Target, the protein required for attachment to host cells from Hyphomicrobiales (possibly one domain of it): MILPAGTTVAVADGKTIRLFHNTGVKPGVHLVEITAAPPASAHSGSGARHRTGSANPDGRRLVEDDFAAATAAFLNKLSLDGTIEHLVVVSDPRTLGEMRKHFNRDLRGKILGELAKDFSRRPLEDIASLIADA

Starting minibinder: QRLRVEAFVVPTRRYDIDGRRTQFFFVFVRVRDEDGRLDYFYEPPNAPVDGAPIRSTARAATRRALRRALQ

Co-folded model of the target and the binder:
């Protein structure tokens, strides 16, 4: 896949969203992550599971679906305000299906591709390779 | 020196989890510096302990995101 310079790449799952900009010039894909990572010690080994939130699998799925909807709403906002001019979405199939229900017309017109792959935990190099080979 | 900070807050539906009403808030933060550079932060929600409402959780998540943005 060949990306325009300035293309936004969104990599999501039911719990996370990562955003990248393509700074590459034809034919290369060169991504810079624009979502800040939290401090490593804040997330290493401690997880959000310490509290007894929901042990019910149906409750977790509902929250993940609502996160997908919220992520789509945020992308819609970025499209409407001109921050996103072109978009590639990378997400596991369930989260992608839920986000697609909530993409507005403005954002849909800017989507260059949707990749149903769970790459939310992959390093930047893997994400760039996935898009380049697509 | 001045940063423009914008937060986008999305509440979930209300859930009945383990007999308790629960609502989460997703917070997305955009920070623009004086040169026009943009940094993005998102905070996952925290489930309430003991089923208490989490209105203050959205405020806390926004503060954590802002703190990270300003580091």
């Amino acid at each position: 896949m060949i990306l325009p310079a300035g293309t936004t790449v969104a990599v999501a799952d039911g719990k996370t969203i990562r955003l990248f900009h393509n700074t590459g010039v034809k034919p290369g894909v060169h991504l810079v992550e624009i979502t800040a990572a939290p401090p490593a010690s804040a997330h290493s080994g401690s997880g959000a599971r310490h509290r007894t939130g929901s042990a019910n699998p149906d409750g977790r799925r509902l929250v993940e679906d609502d996160f997908a909807a919220a992520t789509a709403a945020f992308l819609n906002k970025l499209s409407l305000d001109g921050t996103i001019e072109h978009l590639v979405v990378v997400s596991d199939p369930r989260t992608l299906g839920e986000m697609r229900k909530h993409f507005n017309r403005d954002l849909r017109g800017k989507i260059l591709g949707e990749l149903a792959k769970d790459f939310s935990r992959r390093p930047l190099e893997d994400i760039a390779s996935l898009i380049a080979d697509a | 020196q001045r940063l423009r900070v914008e937060a986008f807050v999305v509440p979930t539906r209300r859930y009945d989890i383990d007999g308790r009403r629960t609502q989460f808030f997703f917070v997305f933060v955009r920070v623009r510096d004086e040169d026009g550079r943009l940094d993005y932060f998102y905070e996952p929600p925290n489930a309430p302990v003991d089923g208490a409402p989490i209105r203050s959780t959205a405020r806390a998540a926004t503060r954590r995101a802002l703190r990270r943005a300003l580091q």

All structures and binding outcomes here are predictions, with no measurements behind them.

## Trial 1: R13M

R13M lowered predicted affinity, so the starting design remained the parent. On the binder's first strand, R13 had formed a salt bridge with target D66 and a hydrogen bond to the backbone of target L62. Methionine, which lacks the charge and donor groups for either, only grazed D66. The pose shifted, and binder Y15 also lost its hydrogen bond to D66.

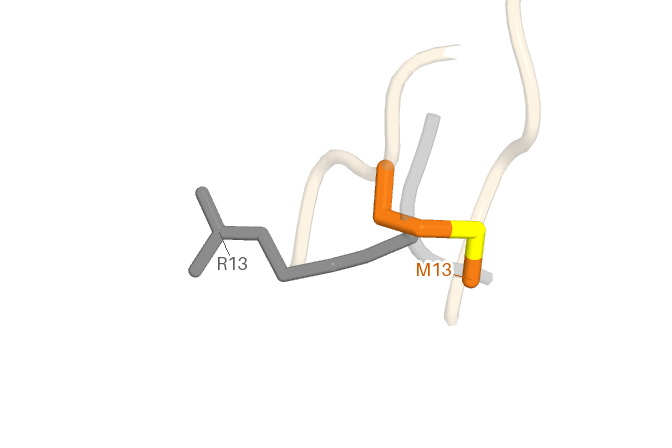
R13M with the old binder laid onto the new pose, in the close-up colours of gray for old, orange for new and blue for target residues, though none is near enough here. These views use one predicted model apiece and draw its polar contacts as dashes; the description keeps to bonds found in a majority of the models.

## Trial 2: F26P

The modelled interface deteriorated with F26P. From the second strand, F26 had rested against D66, F67 and A70 on a target helix, whereas proline reached only A70. The smaller surface probably explained the decline, and proline also lacks the backbone NH used in strand pairing.

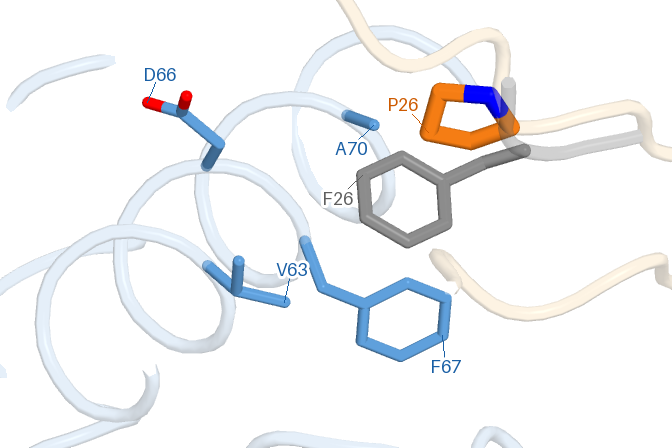
F26P beside target V63, D66, F67 and A70.

## Trial 3: F24V

F24V left predicted affinity about level and was not kept. The second-strand phenylalanine had touched target V63, while valine found no stable partner and the pose moved. That hydrophobic contact appeared dispensable.

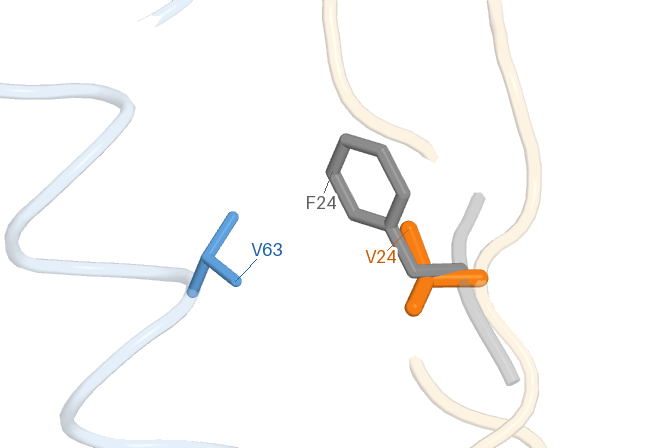
F24V beside target V63.

## Trial 4: F28Q

F28Q was strongly disfavored by the calculation. Also on the second strand, F28 had sat among target I17, F67, A70 and F74. The variant could not be placed reliably, so its contacts were unknown, but a polar amide would be a poor match for such a nonpolar patch.

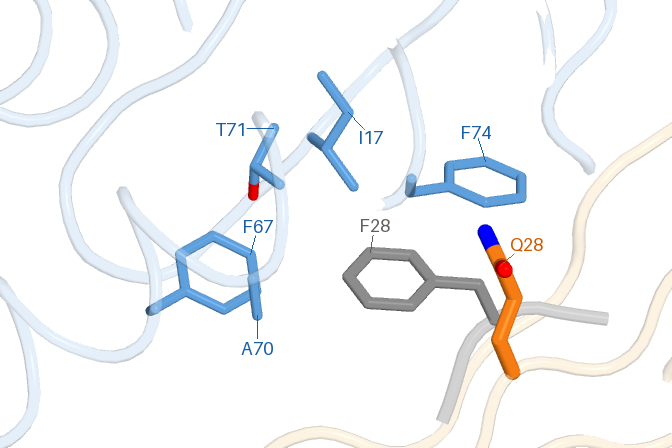
F28Q laid onto the parent's pose, with target I17, F67, A70, T71 and F74.

## Trial 5: F8I

The calculation was largely indifferent to F8I, and the parent stood. Isoleucine at this first-strand position kept the contacts with target F74 and K77 but lost A73. In the shifted pose, binder F41 picked up target L19 and I34, which may have offset the losses. An aromatic ring did not seem essential at position 8.

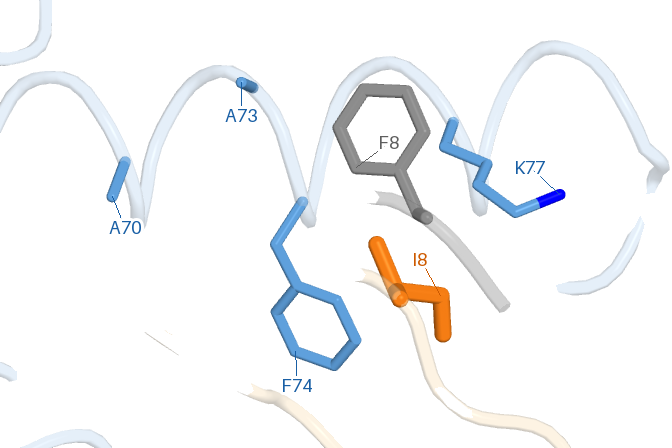
F8I beside target A70, A73, F74 and K77.

## Trial 6: F26W

Predicted affinity fell with F26W. Tryptophan retained target F67 and A70 but, like proline, lost D66, and binder F28 came away from target I17. The larger ring may have fitted the helix less well and disturbed its neighbor.

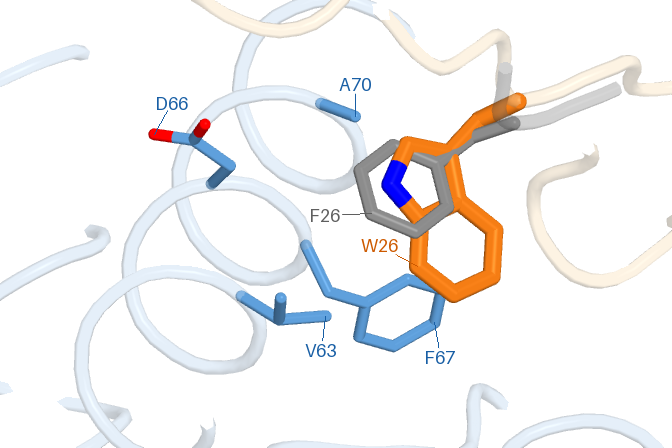
F26W beside target V63, D66, F67 and A70.

## Trial 7: R30L

R30L improved the modelled interface and became the parent. On the second strand, R30 had made a salt bridge with target D81 and a hydrogen bond with T83, but lay close to the target's positively charged K77. Leucine instead packed against F74 and K77, and as the pose shifted, binder R32 took over both polar bonds. The gain plausibly came from relieving repulsion and adding nonpolar contact while preserving the salt bridge.

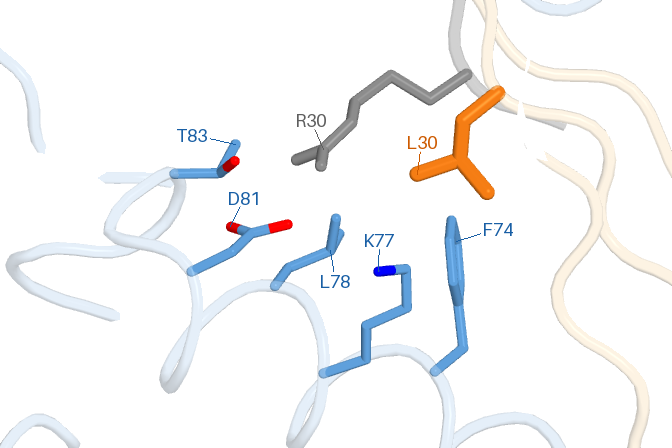
R30L beside target F74, K77, L78, D81 and T83.

## Trial 8: Y40L

Y40L was computed to be unfavorable. In the R30L parent, this third-strand tyrosine had hydrogen-bonded to the backbone of target I17 and L19 and packed against L19, I34, T35, A36 and F74. Leucine kept only the packing with L19 and F74, and its backbone pairing slid from target T35 and A37 to I34 and A36. Tyrosine's reach and hydroxyl probably both helped hold the pose.

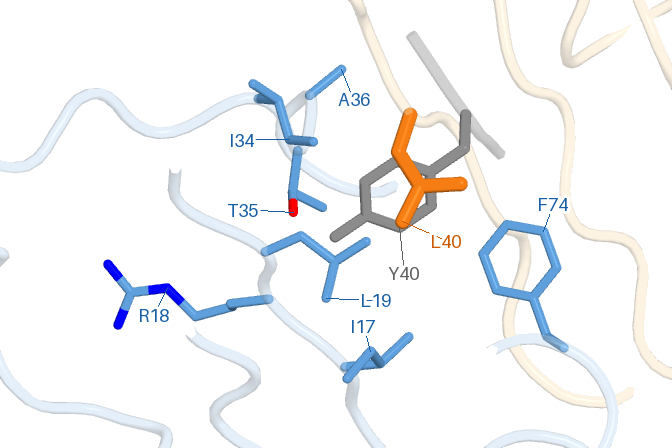
Y40L beside target I17, R18, L19, I34, T35, A36 and F74.

## Trial 9: D35E

Predicted affinity hardly moved with D35E, which was set aside. Neither acid had a lasting target contact from this binder loop, consistent with a neutral swap.

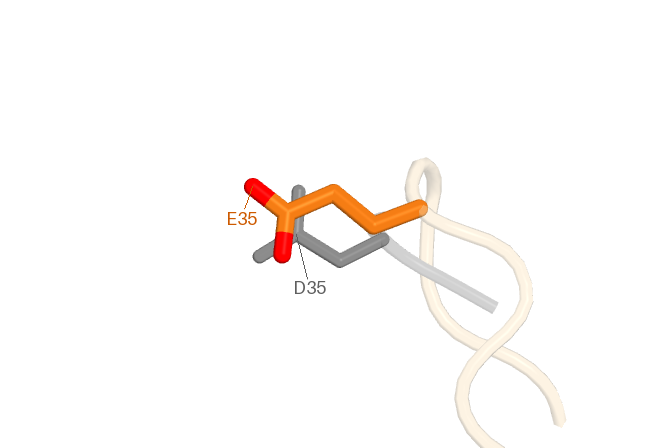
D35E, with no target residue close enough to draw.

## Trial 10: F28L

With F28L, the modelled interface deteriorated sharply. The parent's F28 had contacted target A70 and F74, and leucine kept only F74. The pose moved, separating binder L30 from target K77 and binder Y42 from target T16. Together with F28Q, this suggested that the site needed phenylalanine's broad, flat ring as well as hydrophobicity.

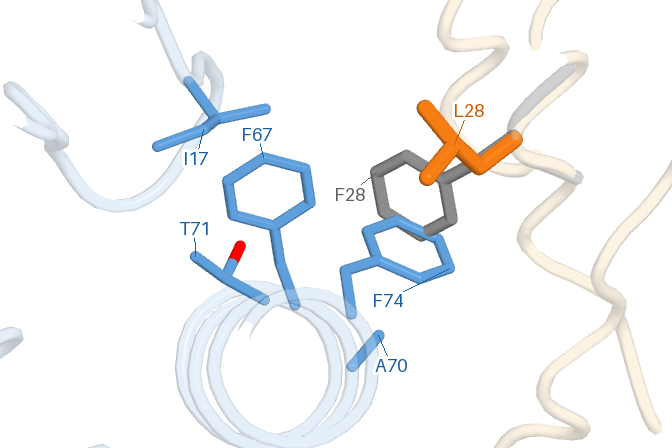
F28L beside target I17, F67, A70, T71 and F74.

## Trial 11: F41Y

F41Y made little difference to predicted affinity and was not adopted. This third-strand ring traded contact with target A37 for P38, and the added hydroxyl found no hydrogen-bond partner on the target.

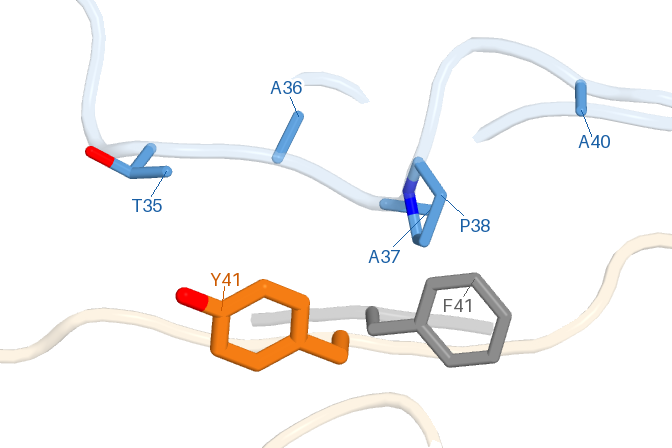
F41Y beside target T35, A36, A37, P38 and A40.

## Trial 12: P45Q

Predicted affinity rose with P45Q, which joined R30L in the parent. The third-strand proline had packed against target K15 and F67, yet glutamine made no steady contact. The pose shifted, and binder Y15 lost its packing with target L62 and V63. These contacts did not explain the gain.

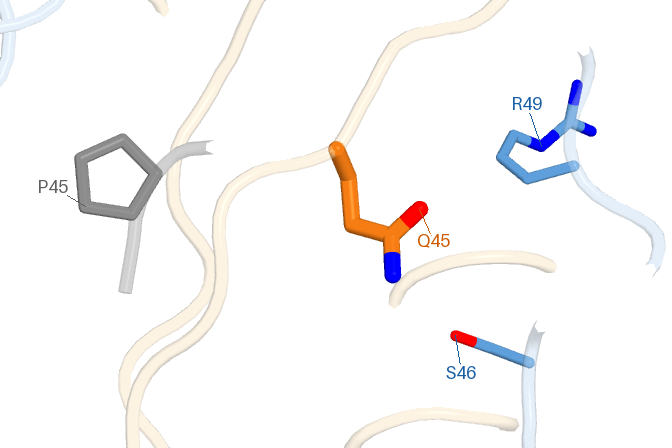
P45Q with the old binder laid onto the new pose, showing target S46 and R49.

## Trial 13: F26H

F26H caused a large fall in predicted affinity. Histidine kept target F67 and A70 but lost D66, and binder Y42 lost its hydrogen bond to the backbone of target I17. A smaller, more polar ring probably covered this surface poorly, even though binder Y15 regained contacts with target L62 and D66.

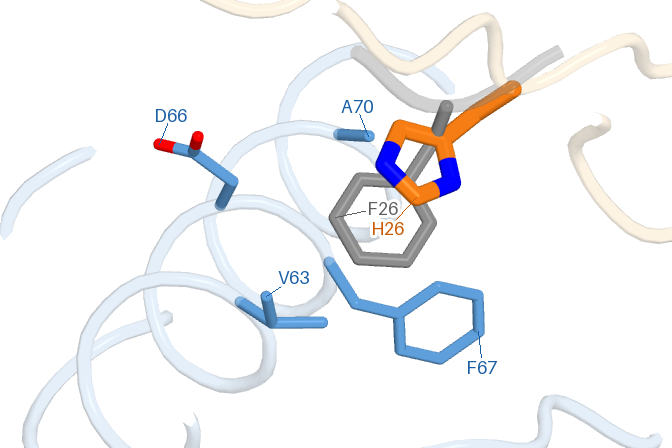
F26H beside target V63, D66, F67 and A70.

## Trial 14: P11E

The calculation strongly disfavored P11E. The first-strand proline had no persistent target contact, and the variant yielded no trustworthy pose, leaving the cause uncertain. Proline may have shaped the strand, or glutamate may have been repelled by the nearby target D66.

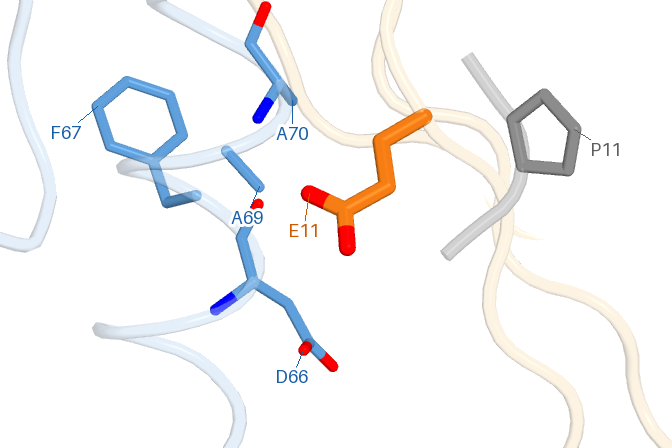
P11E laid onto the parent's pose, with target D66, F67, A69 and A70.

## Trial 15: D39R

D39R was favored by the calculation and was carried forward with R30L/P45Q. The third-strand aspartate had packed against and hydrogen-bonded to target T35, while arginine merely brushed I34. Binder F24 gained contact with target T52, but binder Y40 lost its backbone pairing with T35. With no new salt bridge to the target, the reason for the improvement was unclear.

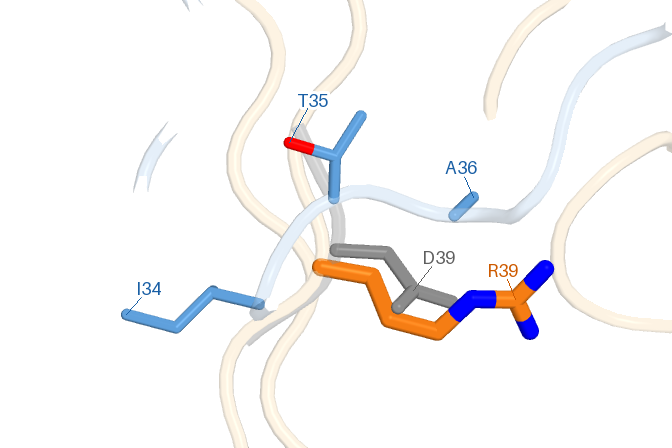
D39R beside target I34, T35 and A36.

## Trial 16: F26H

F26H, tried on the R30L/D39R/P45Q parent, was computed to be very unfavorable. Histidine again held target F67 and A70 without D66. This time the pose shifted, and binder Y40 lost its hydrogen bonds to the backbone of target I17 and L19. The repeat supported a preference for phenylalanine across both backgrounds.

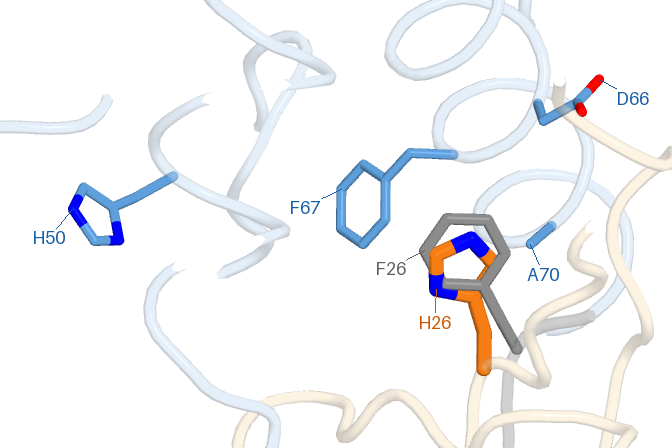
F26H beside target H50, D66, F67 and A70.

## Trial 17: P44A

Predicted affinity dropped steeply with P44A. This third-strand proline had packed against H50 in a target loop, whereas alanine only skimmed target A48 and R49. Binder V10 also lost target A73. Proline likely supplied both a packing surface and a useful backbone constraint.

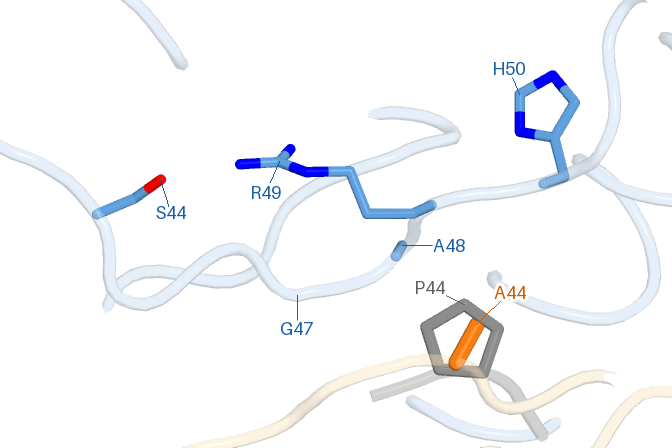
P44A beside target S44, G47, A48, R49 and H50.

## Trial 18: V49R

V49R made the modelled interface deteriorate. Neither side chain engaged the target steadily from this binder loop, but the pose changed, costing binder R13 its packing with target L62 and D66, and binder F24 its contact with target T52. The effect was presumably indirect.

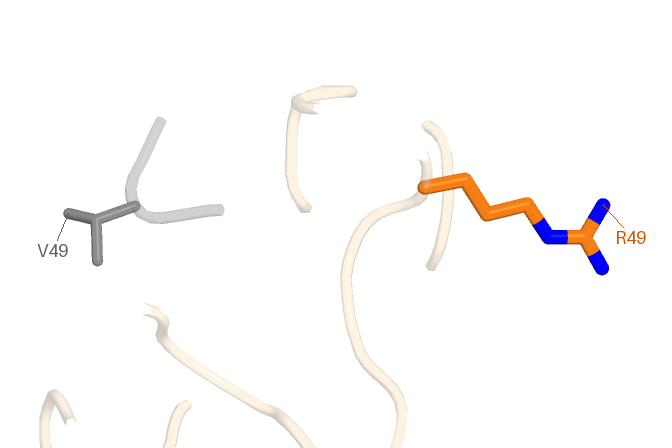
V49R with the old binder laid onto the new pose and no target residue close enough to draw.

## Trial 19: R32M

R32M was heavily disfavored by the calculation. Since R30L, the second-strand R32 had supplied the salt bridge to target D81 and the hydrogen bond to T83. Methionine made neither, only glancing off T83 in a shifted pose. As with R13M, losing the partner of a target aspartate was the likely cost.

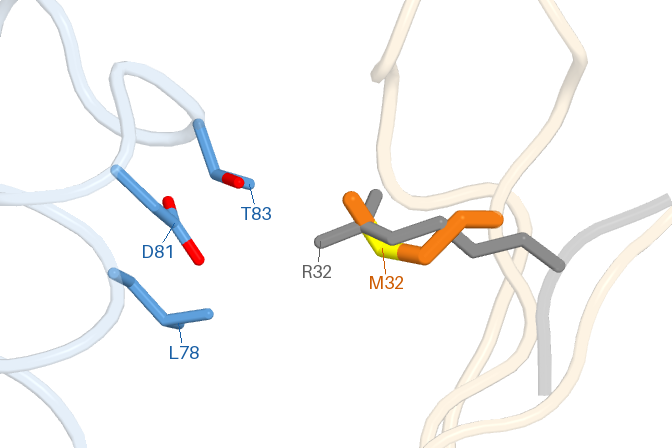
R32M beside target L78, D81 and T83.

## The final design and what the target wants

The best design was R30L/D39R/P45Q, which had a confidently modelled interface and was strongly favored over the start by the calculation.

Final sequence: QRLRVEAFVVPTRRYDIDGRRTQFFFVFVLVRDEDGRLRYFYEPQNAPVDGAPIRSTARAATRRALRRALQ

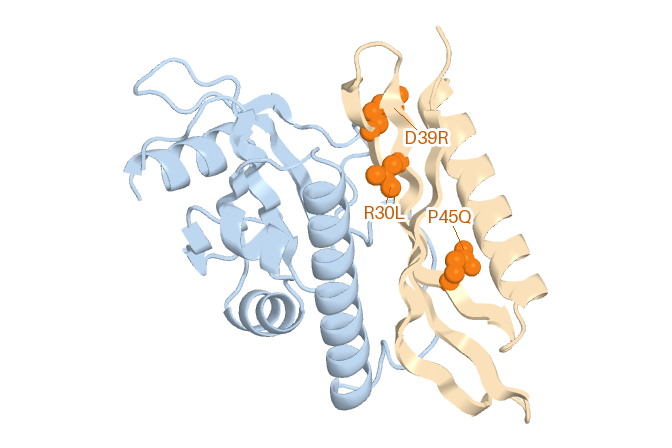
The whole final complex, with the target pale blue, the binder pale orange and the changed side chains as orange spheres.

The predictions favored a hydrophobic sheet face laid against the target's helical surface at F67, A70 and F74. Binder F26 and F28 were central, and every replacement tried was disfavored, whether smaller, larger or more polar. Leucine was preferred to arginine at binder position 30, beside target F74 and K77. Binder positions 8 and 24 were more forgiving, tolerating isoleucine and valine in the starting design.

Around this core, the calculation favored arginines at binder positions 13 and 32, paired with target D66 and D81, and a tyrosine at 40 that both packed and hydrogen-bonded to the target backbone at I17 and L19. Binder Y42 also bonded to target I17 but was never varied. Proline was preferred at binder positions 11 and 44, the latter against target H50. Binder R39 and Q45 were favored too, although their contacts did not show why.

The changes to avoid, by these predictions, were replacing the central phenylalanines, Y40, P11 or P44, leaving target D66 or D81 without an arginine, and putting arginine at binder position 30 or 49.